# Reading a nanobody's interface with a bacterial DUF4325 protein

Our target is a bacterial DUF4325 domain-containing protein, or possibly one domain of it: MSKIDISKDFSEYPAGRYRVDGEYSGEVFREDLLVPNLLKSDVVEIVFDGSMGYGSSFLEEAFGGLVRLGKFTKEILHQKLSLKYKEDPYLIEEVWHYIDSAKVQA

Our starting binder is a nanobody of 123 residues: QVQLQESGGGLVQPGGSLRLSCAASGFTFSSHWMYWVRQAPEKGLEWVSTITKDGRTTYYKDSVKGRFTVSRDNAKNTLYLQMNSLKPEDAAQYYCAKEEGYLGVEYITEESRGQGTQVTVSS

Computed backbone of the complex, before any changes:
């Protein structure tokens, strides 16, 4: 089991979609933290608390982007991801929506 | 029949370098993501590195990032691991492995990997 605390391990101010948008964007989070932890561990816990908030572009690129890689199905991600956000549990539903609605990119 | 053959292991001093190779046959190599994993005595299988099927994206365990470089040559059906600045904790049997549809070290089986090559780091 691995744990990612976004505010401590990545940024208190995650923002943007792609790497060109900034070093704390959704693509950077996905490629530099999410995928490596998913590769090394059967369960990855992600704590959202402690950051100043999350834009939809960040969340969709980070999490919907996992499905677009073609190697993490939504079924597998429901087994491997443990998402925690005490301050805003509705954001967790939004994240699952991005995962569940994303399609594999050719 | 999936066949993977690792080579290039050996004895090296701390700070030294080794280049591992993995020859692949029995499947369409260019259609699969590939892993390097390792196992020290009496320990479980540890993920080291992963590379996408086209070689454009690479992922590394934190403790090897900046020291190890994974690459592939799809024309030669060969996977590589360049290991620099080797440390005693890097000593292990190293395996290459083929992804089995899902990503994660928990999906790697004996059928998806080779016999391994030993890396020993000692002064």
């Amino acid at each position: 089991m691995s744990k990612i605390d976004i505010s401590k391990d990545f940024s208190e101010y995650p923002a943007g979609r792609y790497r060109v948008d900034g070093e704390y964007s959704g693509e950077v989070f996905r490629e530099d933290l999410l995928v490596p932890n998913l590769l090394k561990s059967d369960v990855v816990e992600i704590v959202f608390d402690g950051s100043m908030g999350y834009g939809s572009s960040f969340l969709e690129e980070a999490f919907g982007g996992l499905v677009r890689l073609g190697k993490f199905t939504k079924e597998i991600l429901h087994q491997k991801l443990s998402l925690k956000y005490k301050e805003d549990p509705y954001l967790i539903e939004e994240v699952w929506h991005y995962i569940d609605s994303a399609k594999v990119q050719a | 029949q999936v066949q993977l053959q690792e080579s290039g292991g050996g004895l090296v001093q701390p700070g030294g370098s080794l280049r591992l190779s993995c020859a692949a046959s029995g499947f369409t190599f260019s259609s699969h993501w590939m892993y390097w994993v390792r196992q020290a005595p009496e320990k479980g299988l540890e993920w080291v590195s992963t590379i996408t099927k086209d070689g454009r994206t690479t992922y590394y365990k934190d403790s090897v990032k900046g020291r190890f470089t994974v690459s592939r040559d799809n024309a030669k059906n060969t996977l590589y691991l360049q290991m620099n600045s080797l440390k005693p904790e890097d000593a292990a049997q190293y395996y290459c492995a083929k992804e089995e549809g899902y990503l994660g070290v928990e999906y790697i089986t004996e059928e998806s990997r080779g016999q391994g090559t030993q890396v020993t780091v000692s002064s």

Numbering runs sequentially along each chain and follows no antibody scheme. The site draws on two stretches of the target. One supplies helical E31, V35, P36, L38, L39 and K40, then loop residues S41 and D42. The other supplies a loop from G70 to T73, flanked by helical L69, I76 and K80.

Every structure and outcome here is computed, so experiments might tell a different story. We compare each variant with its parent, the best design up to that point.

## CDR3, CDR2 and the target's helices

We begin with Y107F in CDR3, where the binder's tyrosine only grazes target I76 and K80. Compared with the parent, Y107F is predicted to enhance affinity, and we carry it forward. The phenylalanine just brushes I76. Shedding the hydroxyl may suit that nonpolar neighbour, but such light contact explains little.

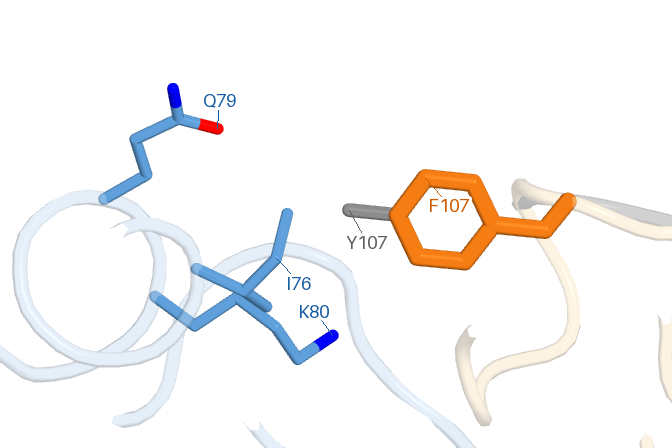
Y107F beside target I76, Q79 and K80, with the old side chain in gray, the new one in orange and target residues in blue. Only one of the repeated predictions is pictured each time, with dashes for its possible hydrogen bonds; the text goes by what most predictions agree on, which may be fewer bonds.

Next is Y59R, in CDR2. This tyrosine hydrogen-bonds to target E31 and rests against E31, V35, P36 and L39. What the mutation does to predicted binding is weaken it greatly, so Y59 stays. No reliable bound structure emerges. Arginine could in principle pair with E31, but it probably cannot replace a ring lying across a largely nonpolar surface.

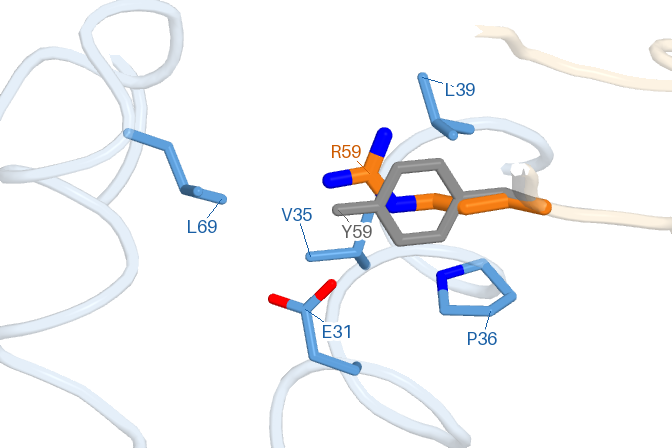
Y59R, laid onto the parent's pose, with target E31, V35, P36 and L39.

## CDR3 between target L39 and F72

L103F changes a binder leucine that nestles against target L39, K71 and F72 and shares a backbone hydrogen bond with K71. Put simply, we expect this variant to stick far less tightly, and we set it aside. The phenylalanine gives up those contacts for target I76. Binder E106 also gains a hydrogen bond to the backbone of target D42, but comes close to its negative charge. The ring seems unable to sit where leucine does.

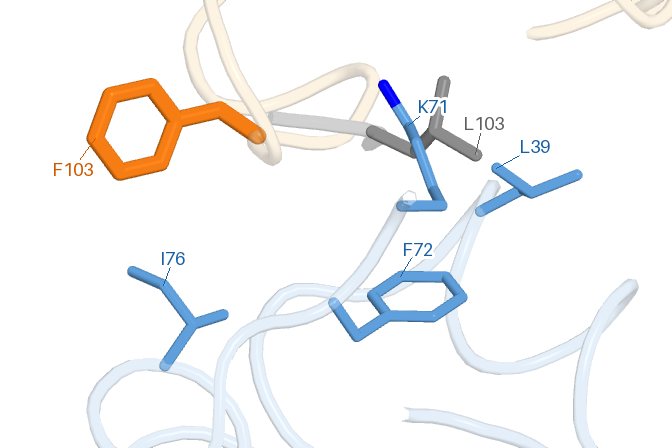
L103F among target L39, K71, F72 and I76.

L103W replaces the same leucine, between target L39, K71 and F72, with tryptophan. Carrying it, the nanobody is predicted to be a much weaker binder than the parent, so leucine remains. The complex cannot be modelled with confidence; plausibly, the double ring is too bulky for the space.

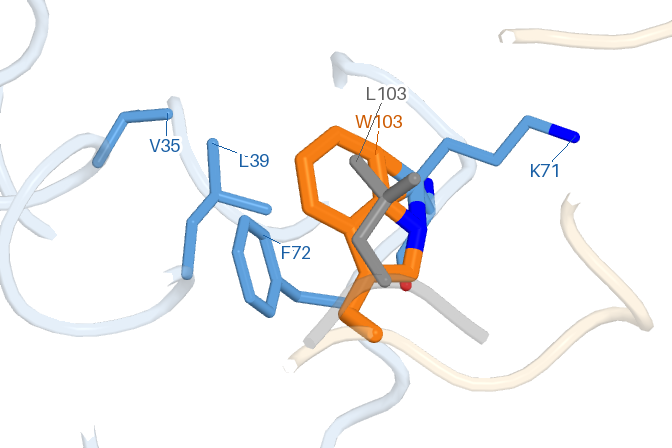
L103W with target V35, L39, K71 and F72.

## The target's lysines

Now two CDR3 mutations together, G101S/E106D. Binder G101 skims target K71, while E106 lies against target D42 and forms a salt bridge with K80. The pair is predicted to reduce affinity sharply and is dropped. Its placement on the target is uncertain. Serine may restrict the loop's backbone, or aspartate may fall short of K80, but we cannot separate the two effects.

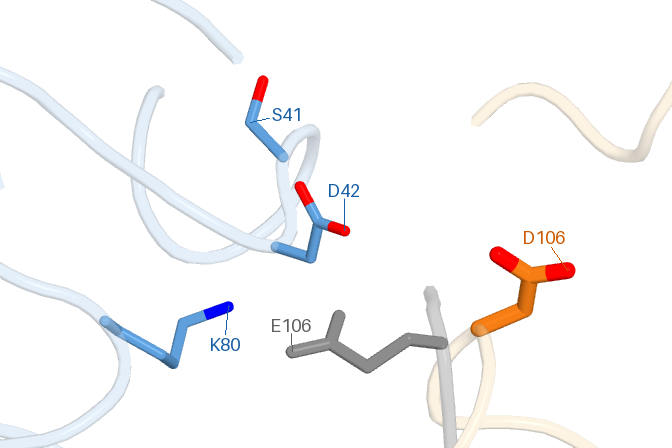
E106D from G101S/E106D, laid onto the parent's pose, near target S41, D42 and K80.

E99D shortens another CDR3 acid, one that forms a salt bridge with target K71. What this does to computed binding is leave it about as it is, and the parent stands. Aspartate makes the same bridge, which suggests that either length can reach this lysine.

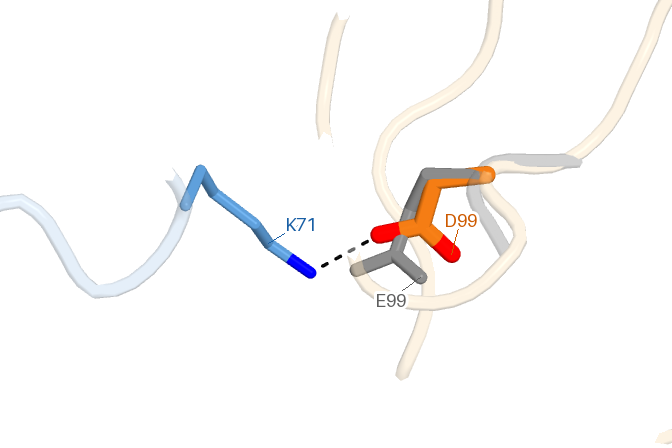
E99D opposite target K71.

In CDR1, W33E puts an acid in place of a tryptophan that leans on target K71. Put simply, the modelled binder holds on far less tightly, and we keep W33. There is no dependable pose to inspect. Lysine has a long hydrocarbon stem, and covering it with a ring may matter more here than offering another opposite charge.

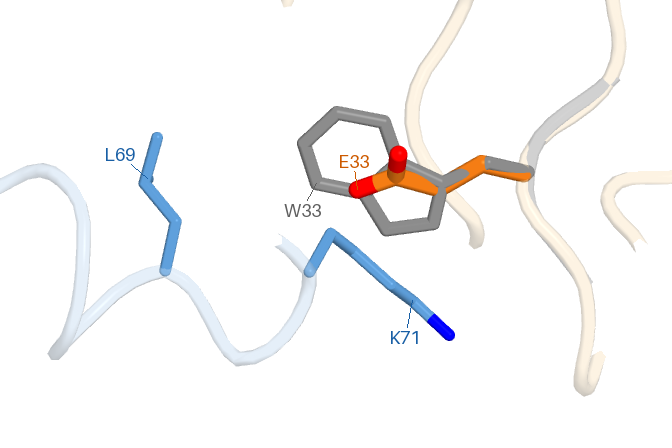
W33E, laid onto the parent's pose, with target L69 and K71.

Back in CDR3, we come to V105I. The valine touches target K40, and its backbone hydrogen-bonds to that of target L39. With isoleucine, the nanobody is predicted to be a stronger binder, and this becomes the parent. Both interactions persist. The extra carbon may fit K40's stem a little more snugly, though it finds no new partner.

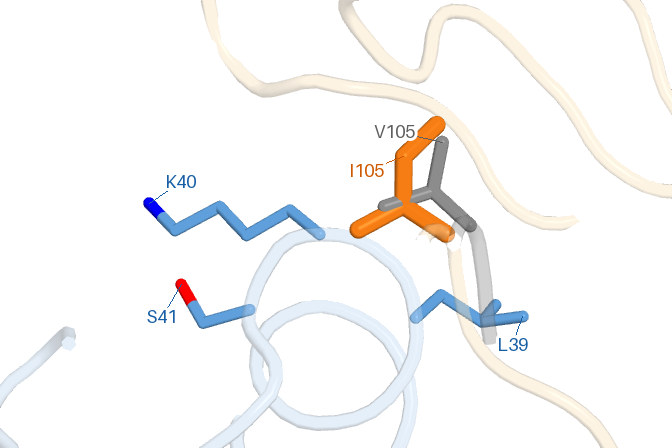
V105I alongside target L39, K40 and S41.

E106Q removes the charge from the binder glutamate that rests on target D42 and pairs with K80. It is predicted to reduce affinity greatly, so we retain E106. Glutamine offers K80 a hydrogen bond in place of the salt bridge, the contact with D42 goes, and binder I105 no longer rests on target K40. With size nearly unchanged, the missing charge is the likely cause.

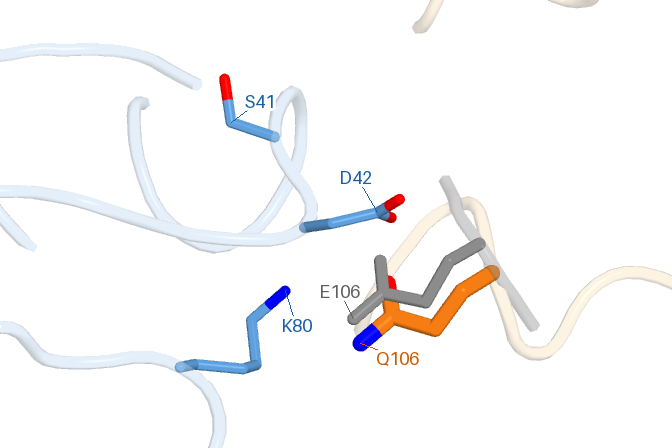
E106Q near target S41, D42 and K80.

E99Q makes the same substitution at the binder glutamate that pairs with target K71. Its effect on predicted binding is to strengthen it, and we adopt it. Q99 has no lasting contact with the target, while binder Y59 gains a hydrogen bond to K71. Binder Y102 leaves target T73, and binder L103 loses both its packing against L39 and its backbone bond to K71. These contacts do not readily explain the gain.

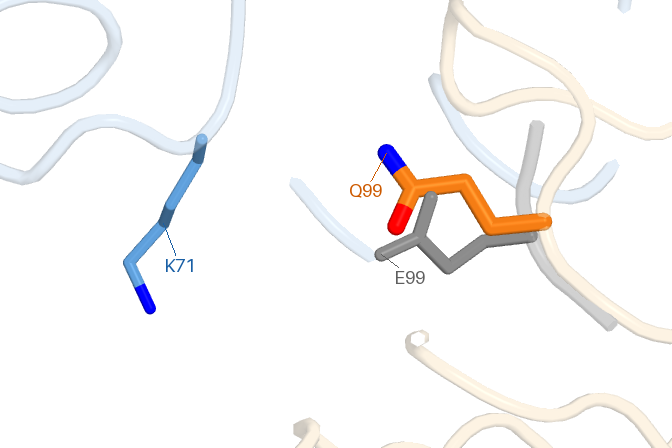
E99Q opposite target K71.

## CDR3 along the stretch from K71 to K80

Y102V trims a binder tyrosine that, in this parent, sits against target I76. Put simply, the variant is expected to stick less tightly, and the parent is unchanged. Valine still reaches I76, but binder F107 loses its contact there. In this setting, the smaller side chain may leave that patch less well covered.

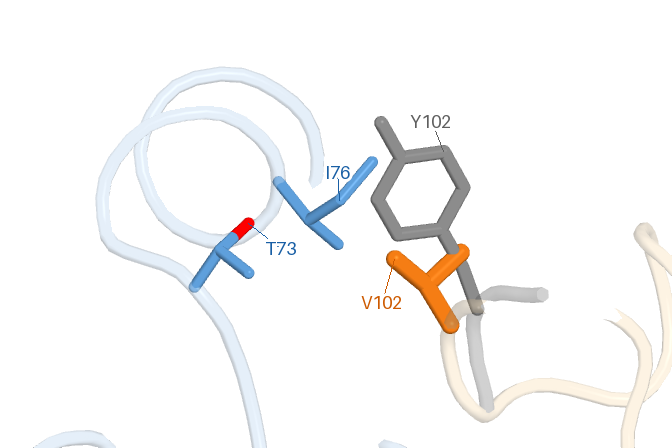
Y102V beside target T73 and I76.

With E106W, we return to the binder glutamate that meets target D42 and bridges to K80. Carrying tryptophan, the nanobody is predicted to be a far weaker binder, and E106 stays. No convincing bound arrangement appears. As with glutamine, lost charge is a likely reason, and bulk may add to the cost.

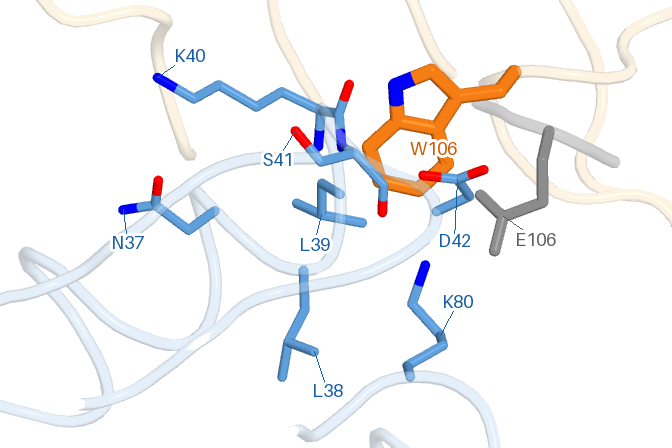
E106W, laid onto the parent's pose, with target N37 through D42 and K80.

Q99D/Y102V changes a binder glutamine with no steady partner, along with the tyrosine on target I76. Compared with the parent, the pair is predicted to enhance affinity, and both mutations go forward. D99 forms a salt bridge with target K71, and V102 lightly brushes K71, T73 and I76. Binder L103 regains its packing against L39 and its backbone bond to K71, while binder Y59 gives up its own bond to that lysine.

Notice how much context matters. Y102V alone lowers predicted affinity on this same parent, so aspartate helps when valine is present. Yet in an earlier parent with Y102, aspartate merely matches glutamate. Perhaps the two positions jointly set how CDR3 lies.

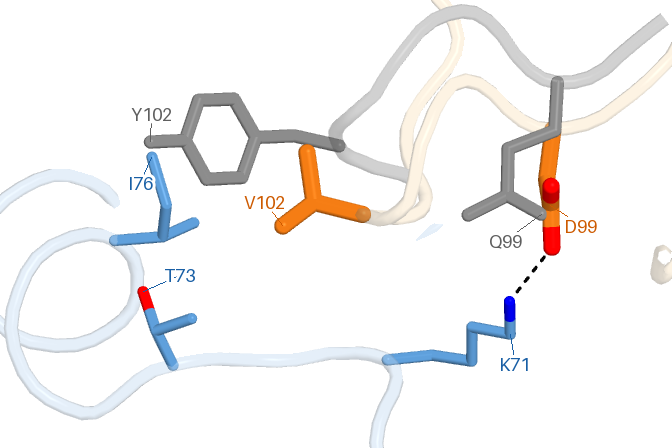
Q99D/Y102V with target K71, T73 and I76.

## CDR2 and CDR3 around target K71

K53Q alters a CDR2 lysine that makes no sustained contact with the target. What it does to modelled binding is leave it essentially as is, so we stay with K53. Glutamine finds no partner either, presumably because this position lies outside the contact surface.

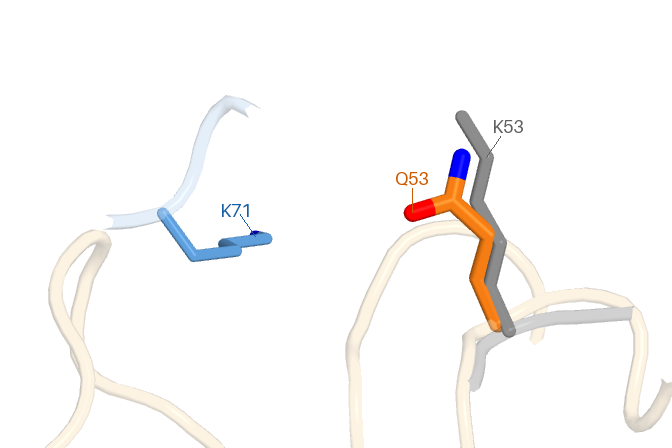
K53Q shown with target K71.

L103Y takes us back to the binder leucine, which touches target L39, K71 and F72 and bonds to K71 through its backbone. Put simply, tyrosine is predicted to make the binder stick much less tightly, and we leave it out. We get no trustworthy pose. Like phenylalanine and tryptophan, it probably has the wrong size and shape for this spot.

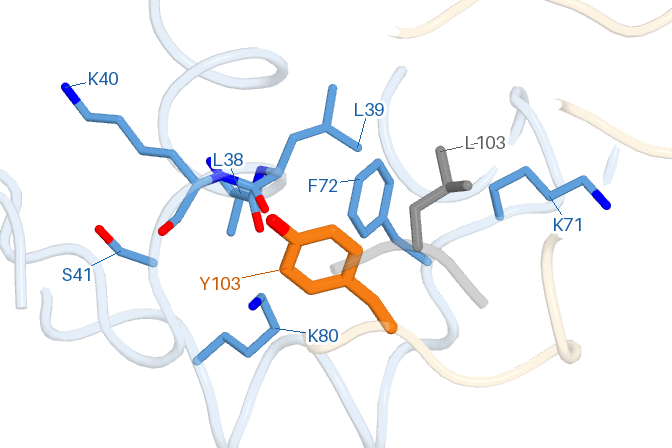
L103Y, laid onto the parent's pose, with target residues including L39, K71 and F72.

L103D instead sets a small acid where leucine meets target L39, K71 and F72. Carrying it, the nanobody is expected to be a far weaker binder, and the parent stands. Again, the bound structure is uncertain. Despite the nearby lysine, burying a charge against L39 and F72 is probably costly. Together, the variants here suggest a need for both nonpolar character and a leucine-like shape.

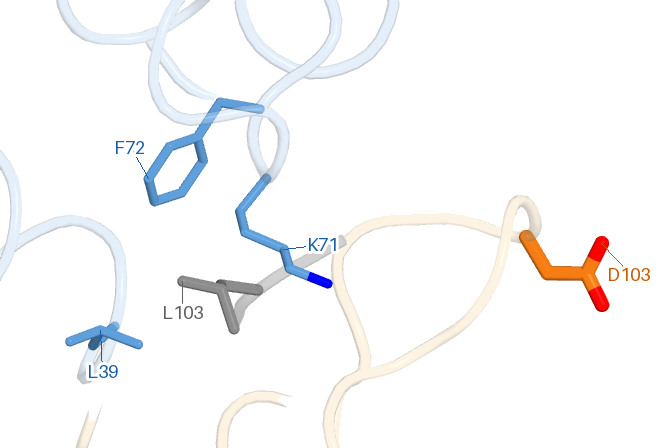
L103D, laid onto the parent's pose, with target L39, K71 and F72.

## The interface as a whole

The best design carries E99D/Y102V/V105I/Y107F relative to the start. Its interface is confidently modelled, and it is predicted to bind far more strongly than the starting nanobody.

Its sequence is: QVQLQESGGGLVQPGGSLRLSCAASGFTFSSHWMYWVRQAPEKGLEWVSTITKDGRTTYYKDSVKGRFTVSRDNAKNTLYLQMNSLKPEDAAQYYCAKDEGVLGIEFITEESRGQGTQVTVSS

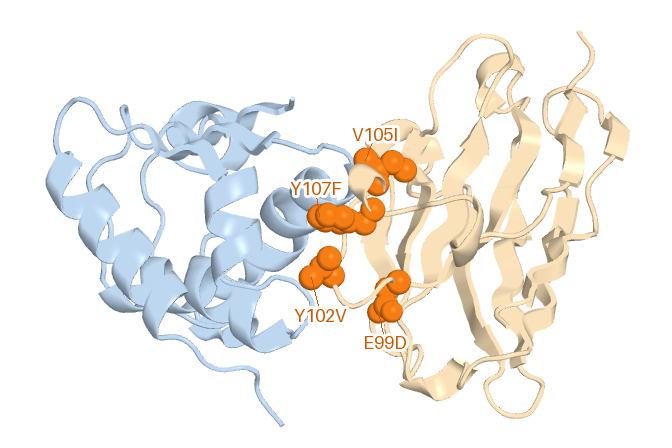
The whole final complex, with the target pale blue, the binder pale orange and the side chains of E99D/Y102V/V105I/Y107F as orange spheres.

So what does this target want? The predictions favor nonpolar cover around target L39, which binder Y35, W47, T50, Y59 and L103 all touch, although the first three go untested. They favor leucine at binder position 103, tyrosine at 59 to lie along the helix and bond to target E31, tryptophan at 33 against target K71, and glutamate at 106 to pair with target K80. Backbone hydrogen bonds from binder positions 103 and 105 fasten CDR3 to both stretches of the site.

Around that core, the predictions prefer isoleucine at 105 against target K40 and phenylalanine at 107 against target I76. Positions 99 and 102 are best judged together, with aspartate and valine the leading pair among those tried.

They argue against aromatic rings or aspartate at 103, against trading the rings at 33 and 59 for charges, and against neutralizing 106. An opposite charge nearby on the target is not reason enough to give up a side chain that already packs well.